Interviewer: The target is a Sigma-70 family RNA polymerase sigma factor from Thermoanaerobacteraceae, possibly just one domain of it.

Target sequence: MVNILDEAVIKEILKSMIIEQFKNGGLVLELTKRDIEKFKHCLALIKDASIPANEKHEATIFVKGMNDALKRLHEMTGEREFAIFYNYCIEGKTRNEIADALNIDISTVARNKEKALKKLSIILYPEINITNMM

Starting binder: SKLEEKLERVADSIYEILKELREYGLEDISDELKKFVDNIVEYAKKQGSFAVMRALEFLKAMKEQLEIVLRILKENS

Structure prediction before any mutation:
């Protein structure tokens, strides 16, 4: 990298980053991954009798919303794509375990998981897609 | 609601960062982002608690990234 960058070039790089992250799905994809981990955590939290009811209330709302989103994802994908996604992201199976169970290439597992994850990000963050900047 | 209040407070923090971005010559994108944030907040509040939760996480992360943008501009001006 050159030691000094033109201020105009820096501004263009920052504008491109803003567009990629906020409008083209970079940020929502990362947040979708976090939402999946939160979903698993909230499922455990609901079952824990020592947790106060108000903490379970928010977790219950989140779990219900995530289940609705997963149902919509299932409807949008084929059975194989959804099964790959669910076994990988929710049940925590490895790429090898999924590839062996379905008799497919590891690369196919990776591609299908990413496709489903992208679709889920659109389902989870519809306000971002509806609010697109013109 | 308490979630909606949190959402509005994060949005206000973003609006303050956008004011500073305008001073560095990023007026057009700052104005676009303000409308973007306004629409996210309005839409989420109409949809209910799950949508507000997701919008809040988005705006928190957006704020963090905009703080980085602003720091870079200050260090290179």
């Amino acid at each position: 990298m050159v030691n000094i960058l033109d201020e105009a070039v820096i501004k263009e790089i920052l504008k491109s980053m803003i567009i990629e992250q906020f409008k083209n799905g970079g940020l929502v994809l990362e947040l979708t991954k976090r939402d999946i981990e939160k979903f698993k955590h909230c499922l455990a939290l609901i079952k824990d009798a020592s947790i106060p009811a108000n903490e379970k209330h928010e977790a219950t709302i989140f779990v219900k919303g995530m289940n609705d989103a997963l149902k919509r994802l299932h409807e949008m994908t084929g059975e194989r794509e959804f099964a790959i996604f669910y076994n990988y992201c929710i049940e925590g199976k490895t790429r090898n375990e999924i590839a062996d169970a379905l008799n497919i290439d590891i690369s196919t597992v990776a591609r299908n998981k990413e496709k489903a994850l992208k679709k889920l990000s659109i389902i989870l963050y519809p306000e971002i897609n509806i609010t697109n900047m013109m | 609601s308490k979630l909606e209040e949190k959402l509005e407070r994060v949005a206000d923090s973003i609006y303050e960062i956008l004011k500073e971005l305008r001073e560095y010559g990023l007026e057009d994108i700052s104005d676009e982002l303000k409308k973007f944030v306004d629409n996210i907040v309005e839409y989420a509040k109409k949809q209910g608690s799950f949508a507000v939760m997701r919008a809040l996480e988005f705006l928190k992360a957006m704020k963090e990234q905009l703080e980085i943008v602003l720091r870079i501009l200050k260090e290179n001006s």

Designer: All structures and binding outcomes here are computer predictions, not measurements.

Interviewer: The first round makes L33K and Y43R in the binder's second helix. L33 rests on target I18, and Y43 on target E127 and I130. Where does the variant stand against the starting baseline?

Designer: Behind it in predicted binding. K33 touches target I18 and F22, while R43 has no stable contact. Putting a charge against hydrophobic side chains and removing an aromatic contact could both cost something.

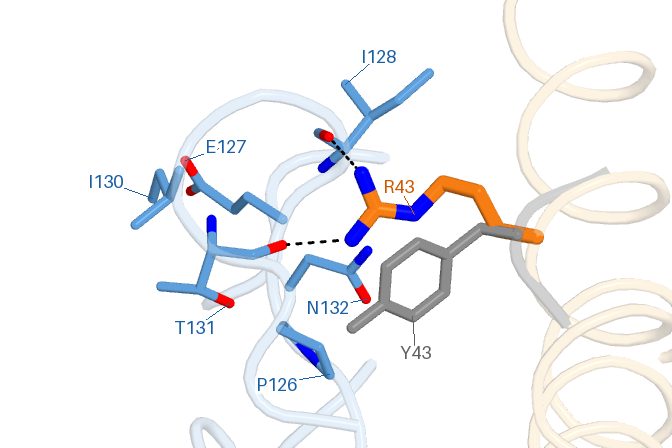
Y43R near target E127 and I130, with the old side chain gray, the new one orange and target residues blue. Only one of the repeated predictions is pictured each time, with dashes for its possible hydrogen bonds; the discussion ignores those that don't recur across predictions.

Interviewer: Next are A55D and E67K in the third helix. A55 grazes target E127, and E67 has no lasting contact. Are they likely to strengthen binding?

Designer: Yes, likely, and both enter the baseline. The contacts don't explain the gain: D55 sits near the like charge of target E127, and K67 stays off the interface.

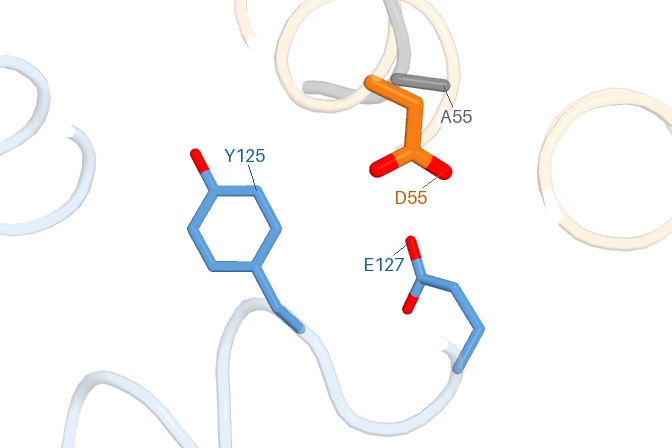
A55D beside target Y125 and E127.

Interviewer: Now L26F, I29V, E32Y and M62Q. On the target, loop residue L26 touches K11 and K15, I29 touches I18 and I19, E32 pairs with K23, and M62 meets F22. Are these likely to be harmful?

Designer: Yes, likely very harmful. F26 and V29 extend their contacts, but Y32 gives up the salt bridge and Q62 puts a polar amide against target F22. Those changes may outweigh the extra packing.

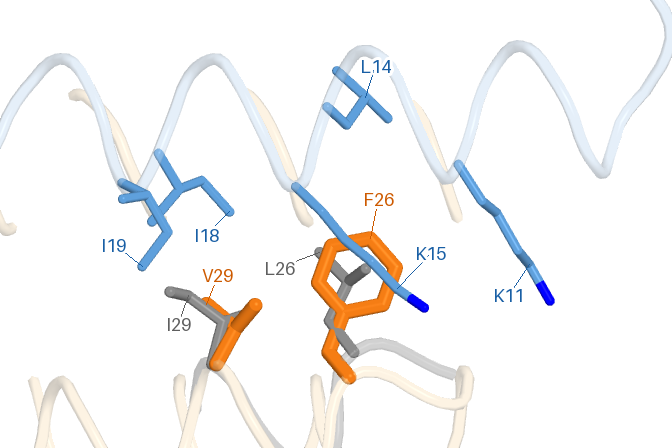
L26F and I29V among target K11, L14, K15, I18 and I19.

Interviewer: Would I regret ordering L3R, Y24W, S49N and R54E? L3 has no stable contact, Y24 makes a backbone hydrogen bond with target K11, and S49 touches target I61. R54 lies against target L124 and Y125, hydrogen bonding to the L124 backbone.

Designer: Probably; predicted binding gets much worse. No reliable pose emerges, so there are no new contacts to read. Reversing the charge at binder position 54 is one suspect.

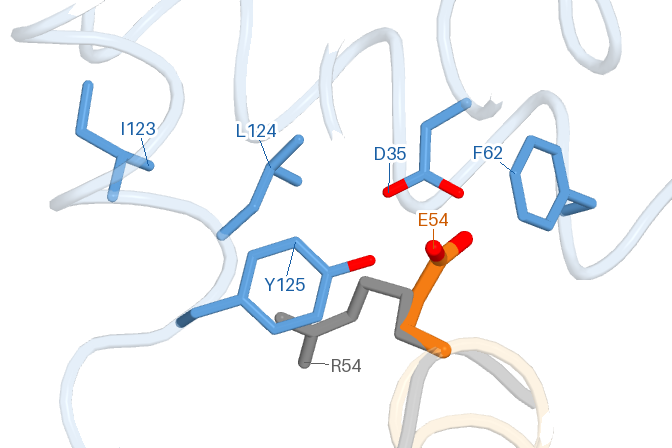
R54E, overlaid on the earlier pose, near target D35, L124 and Y125.

Interviewer: Take L3R with Y24L, Y43F and F58Y. Y43 now touches target E127, and third-helix F58 sits among target L27, V28, L31 and I128. How does this compare with the baseline?

Designer: It comes out ahead in the prediction, and all these edits carry forward. R3 forms a salt bridge with target E58, and F43 adds target P126. L24 keeps the backbone bond, while Y58 keeps the hydrophobic cluster. The added contacts may help, though no edit is isolated.

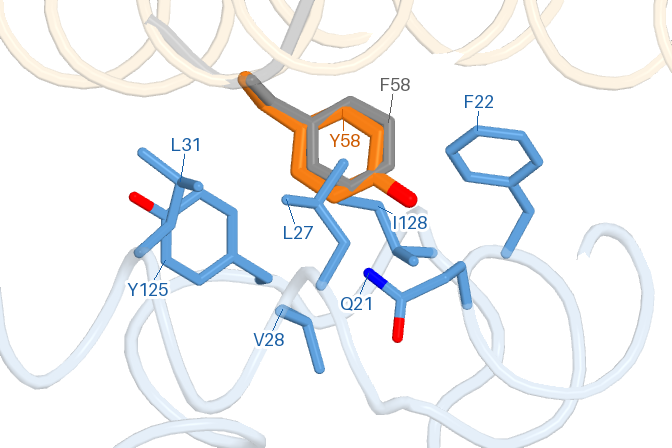
F58Y among target L27, V28, L31 and I128.

Interviewer: Are G25E and D55N likely to strengthen binding? G25, in the loop, brushes target K11, and D55 is near target E127.

Designer: No, they probably weaken it. That is despite E25 pairing with target K11 and N55 removing the like charge, leaving only glancing contact with target Y125 and I128. Perhaps the loop needs glycine's flexibility.

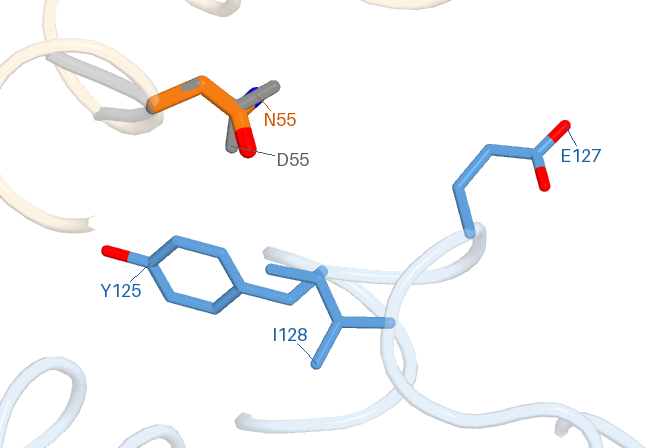
D55N beside target Y125, E127 and I128.

Interviewer: Consider R3L, K45L, Q65I and K74E. R3 pairs with target E58, and Q65 touches target Q21 and F22, hydrogen bonding to Q21. Neither lysine has a lasting contact. Is harm likely?

Designer: No, the set is likely neutral, and the baseline stays. The salt bridge and hydrogen bond disappear, I65 adds target L27, and L45 and E74 remain off the interface. Either those polar contacts matter little or new packing compensates.

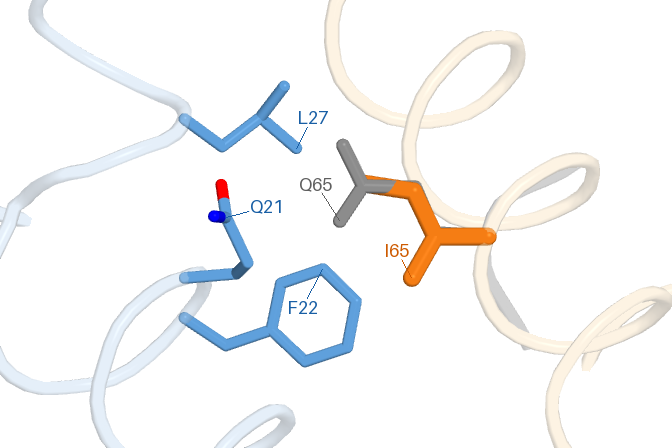
Q65I against target Q21, F22 and L27.

Interviewer: Would I regret K46E with A61G? K46 has no stable contact, and third-helix A61 rests on target L27.

Designer: Probably; binding is predicted to fall. E46 makes no lasting contact, and G61 only skims target L27. Glycine may loosen the helix, or the charge reversal may be responsible.

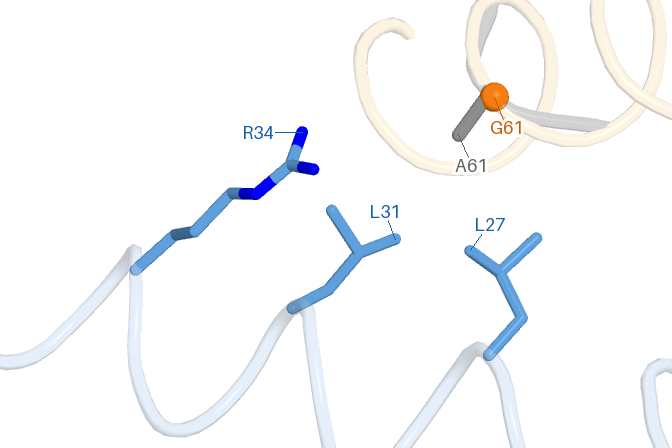
A61G near target L27, L31 and R34.

Interviewer: Where does A61G stand when paired with Q65I, changing the residues that face target L27, Q21 and F22?

Designer: Level with the baseline in the prediction, so neither is kept. I65 reaches target L27 as G61 withdraws. It may make up for the missing methyl group, or K46E may have caused the previous drop.

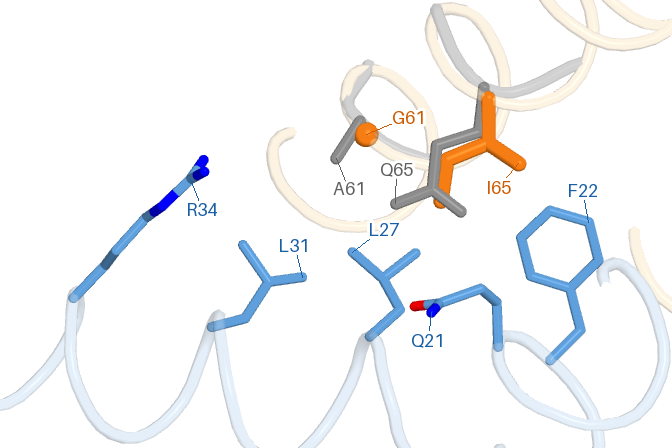
Q65I and A61G near target Q21, F22 and L27.

Interviewer: Are M53I and M62V, both in the third helix, likely to strengthen binding? M53 spans target E58, I61 and F62, and M62 touches target F22.

Designer: No, they probably weaken it greatly. I53 retains only target F62. V62 still meets target F22, but binder Q65 loses target Q21. Shorter, beta-branched side chains may lack methionine's reach and suit the helix less well.

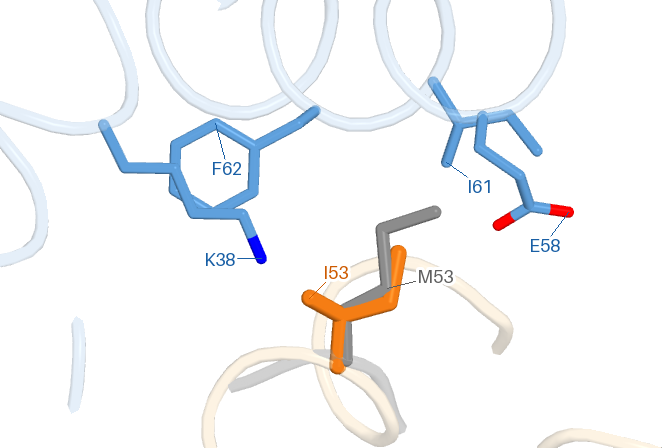
M53I near target E58, I61 and F62.

Interviewer: Next come L26D, L33W, R54V and N76I. On the target, L26 touches K11 and K15, L33 now touches I18 and F22, R54 holds L124 and Y125, and N76 meets I10. Are they likely to hurt?

Designer: Yes, likely. D26 pairs with target K15, W33 keeps its partners, and I76 adds target E7. But V54 loses target L124 and its backbone hydrogen bond, and binder L24 and Q65 lose their hydrogen bonds too, which may explain the decline.

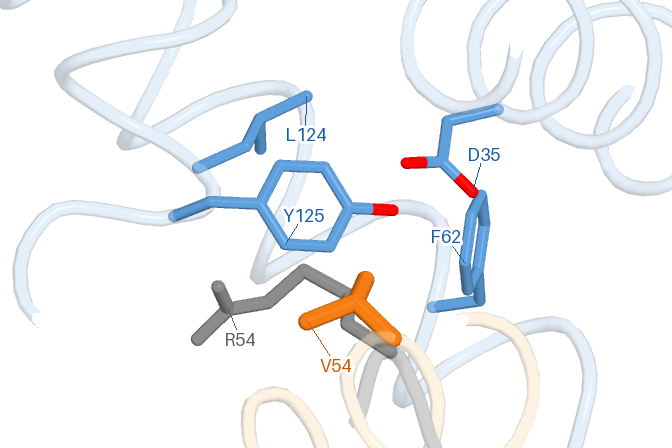
R54V near target L124 and Y125.

Interviewer: Would I regret L24V, F50S, L66M and L73Y? On the target, L24 bonds to K11, F50 nestles among F62, G65, M66 and L124, L66 touches F22, and L73 touches K11 and L14.

Designer: Probably; modelled binding gets worse. V24 and M66 keep their contacts, and Y73 adds a hydrogen bond to target E7. S50 loses its hold, however, and vacating that hydrophobic patch is the likeliest cost.

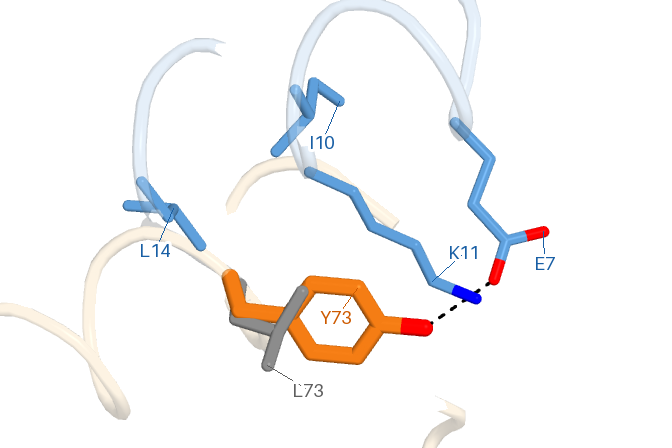
L73Y beside target E7, I10, K11 and L14.

Interviewer: How does a variant with E32A, L33F, F36W and L66Y compare? E32 pairs with target K23. The others all touch target F22, with L33 also on target I18 and F36 on target I128.

Designer: It falls far behind in the prediction. A32 and Y66 lose stable contact, F33 keeps only target I18, and W36 retains its partners. Larger rings may crowd the area around target F22, and the missing salt bridge could add to that.

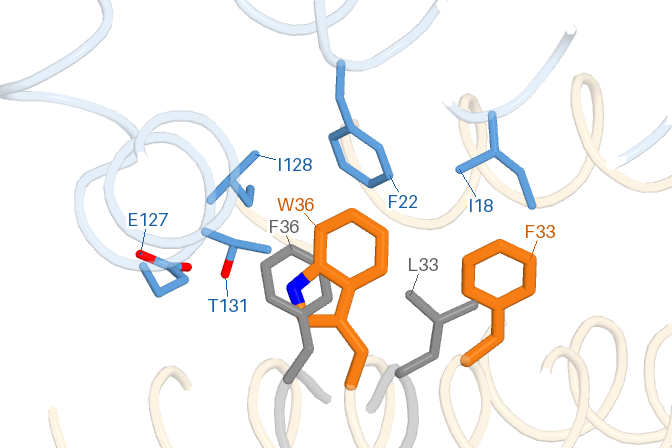
F36W and L33F near target I18, F22 and I128.

Interviewer: Are E32P and I72M likely to strengthen binding? E32 has that second-helix salt bridge, and I72 rests on target L14.

Designer: No, they probably weaken it sharply. M72 keeps target L14, but P32 loses target K23 and merely brushes target M134. Proline may also distort the helix, as neighbouring binder L33 leaves target I18.

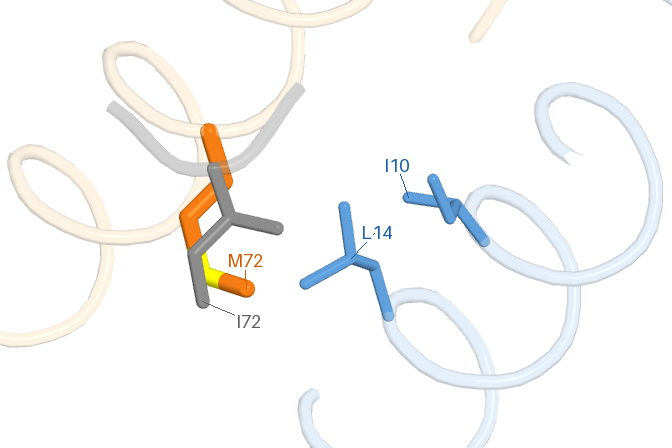
I72M beside target I10 and L14.

Interviewer: Is harm likely from F36L, I40V, F43Y and F50V? On the target, F36 touches F22 and I128, I40 touches I128, F43 covers P126 and E127, and F50 occupies the patch around F62.

Designer: Yes, likely. Y43 keeps its contacts, but L36 loses target F22, and V40 and V50 hardly reach the target. The smaller side chains probably leave gaps.

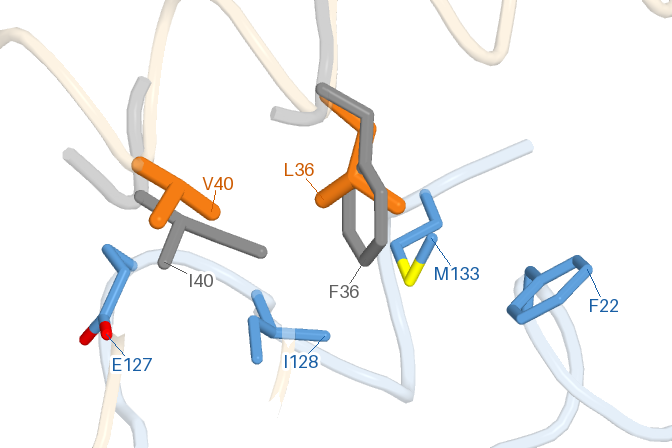
F36L and I40V near target F22, E127 and I128.

Interviewer: Would I regret L33I and F43L? L33 lies against target I18 and F22, and F43 against target P126 and E127.

Designer: Probably; predicted binding drops steeply. I33 keeps its partners, while L43 loses target P126. A ring at binder position 43 and leucine's shape at 33 may matter, but the contacts don't account for so large a fall.

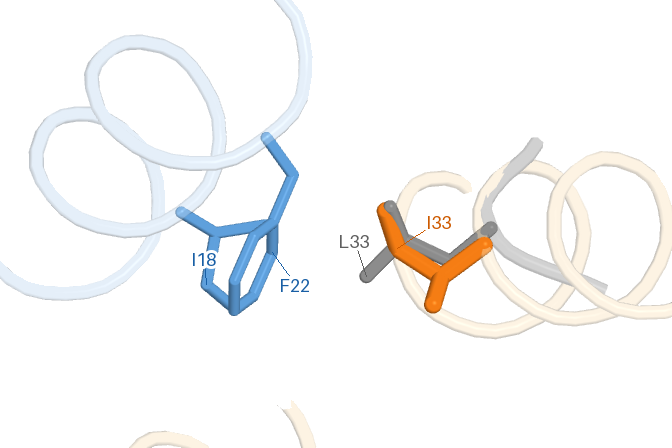
L33I against target I18 and F22.

Interviewer: Where do L26E and V69I stand? L26 lies along target K11 and K15, and third-helix V69 touches target L14.

Designer: Behind the baseline, as modelled. E26 scarcely meets the lysines, binder L24 loses its backbone bond, and I69 shifts to target I18. Leucine may suit the lysines' hydrocarbon stems better than an acid does.

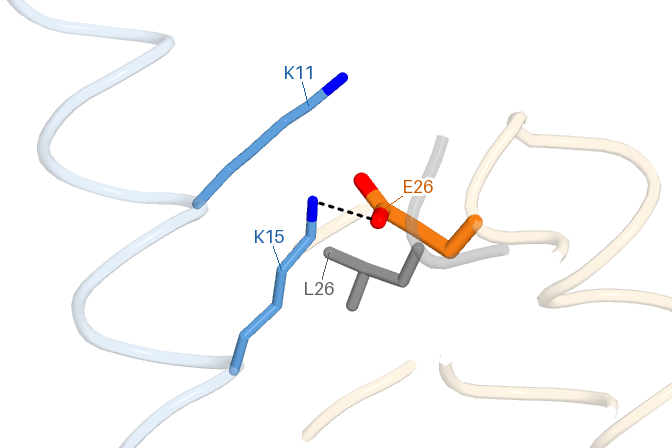
L26E beside target K11 and K15.

Interviewer: Are I29R and A61G likely to strengthen binding? I29 rests on target I18, and A61 on target L27.

Designer: No, they probably weaken it severely. R29 moves to target K15 and I19, and G61 loses contact. Since A61G was tolerated alongside Q65I, I suspect arginine, which abandons hydrophobic target I18 and brings positive charge near a lysine.

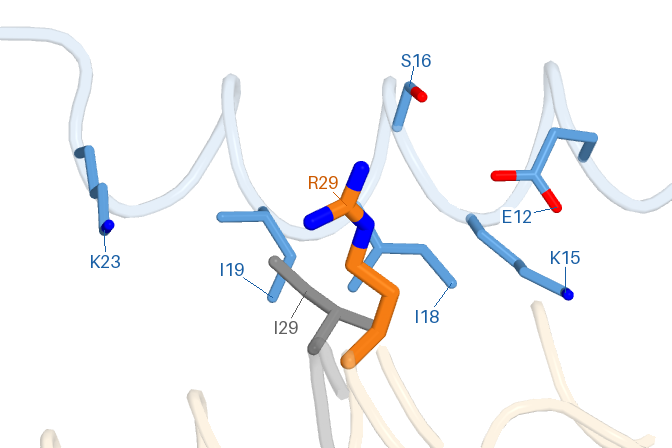
I29R near target K15, I18 and I19.

Interviewer: Which design is best overall?

Designer: The one carrying L3R, Y24L, Y43F, A55D, F58Y and E67K. It has a confidently modelled interface and is predicted to bind far better than the start.

Final binder: SKREEKLERVADSIYEILKELRELGLEDISDELKKFVDNIVEFAKKQGSFAVMRDLEYLKAMKEQLKIVLRILKENS

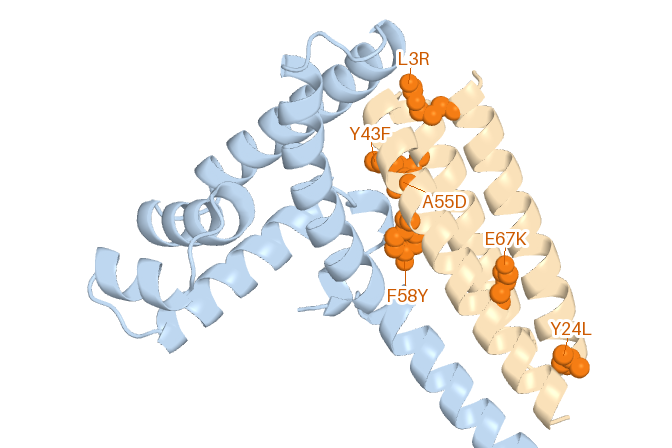
The final complex, with the target pale blue, the binder pale orange and changed side chains as orange spheres.

Interviewer: What does this target want from a binder?

Designer: The predictions favor well-fitted hydrophobic side chains, though grouped edits leave individual contributions uncertain. Binder I29, L33, F36, M62 and L66 cover target I18 and F22, while binder L26, V69, I72 and L73 line the stretch from target K11 to K15. Binder F50 and the long, flexible M53 cover the patch around target F62. Aromatic rings suit binder position 58, against target L27, V28, L31 and I128, and position 43, against target P126.

Among the binder's polar residues, the predictions favor R54 for the target L124 backbone and E32 for target K23. Binder Q65 appears replaceable by isoleucine.

They argue against shrinking the hydrophobic anchors, crowding target F22, placing charges against target I18 and putting proline in the second helix. An added salt bridge is no guarantee of better predicted binding, especially when it comes at the expense of packing or loop flexibility.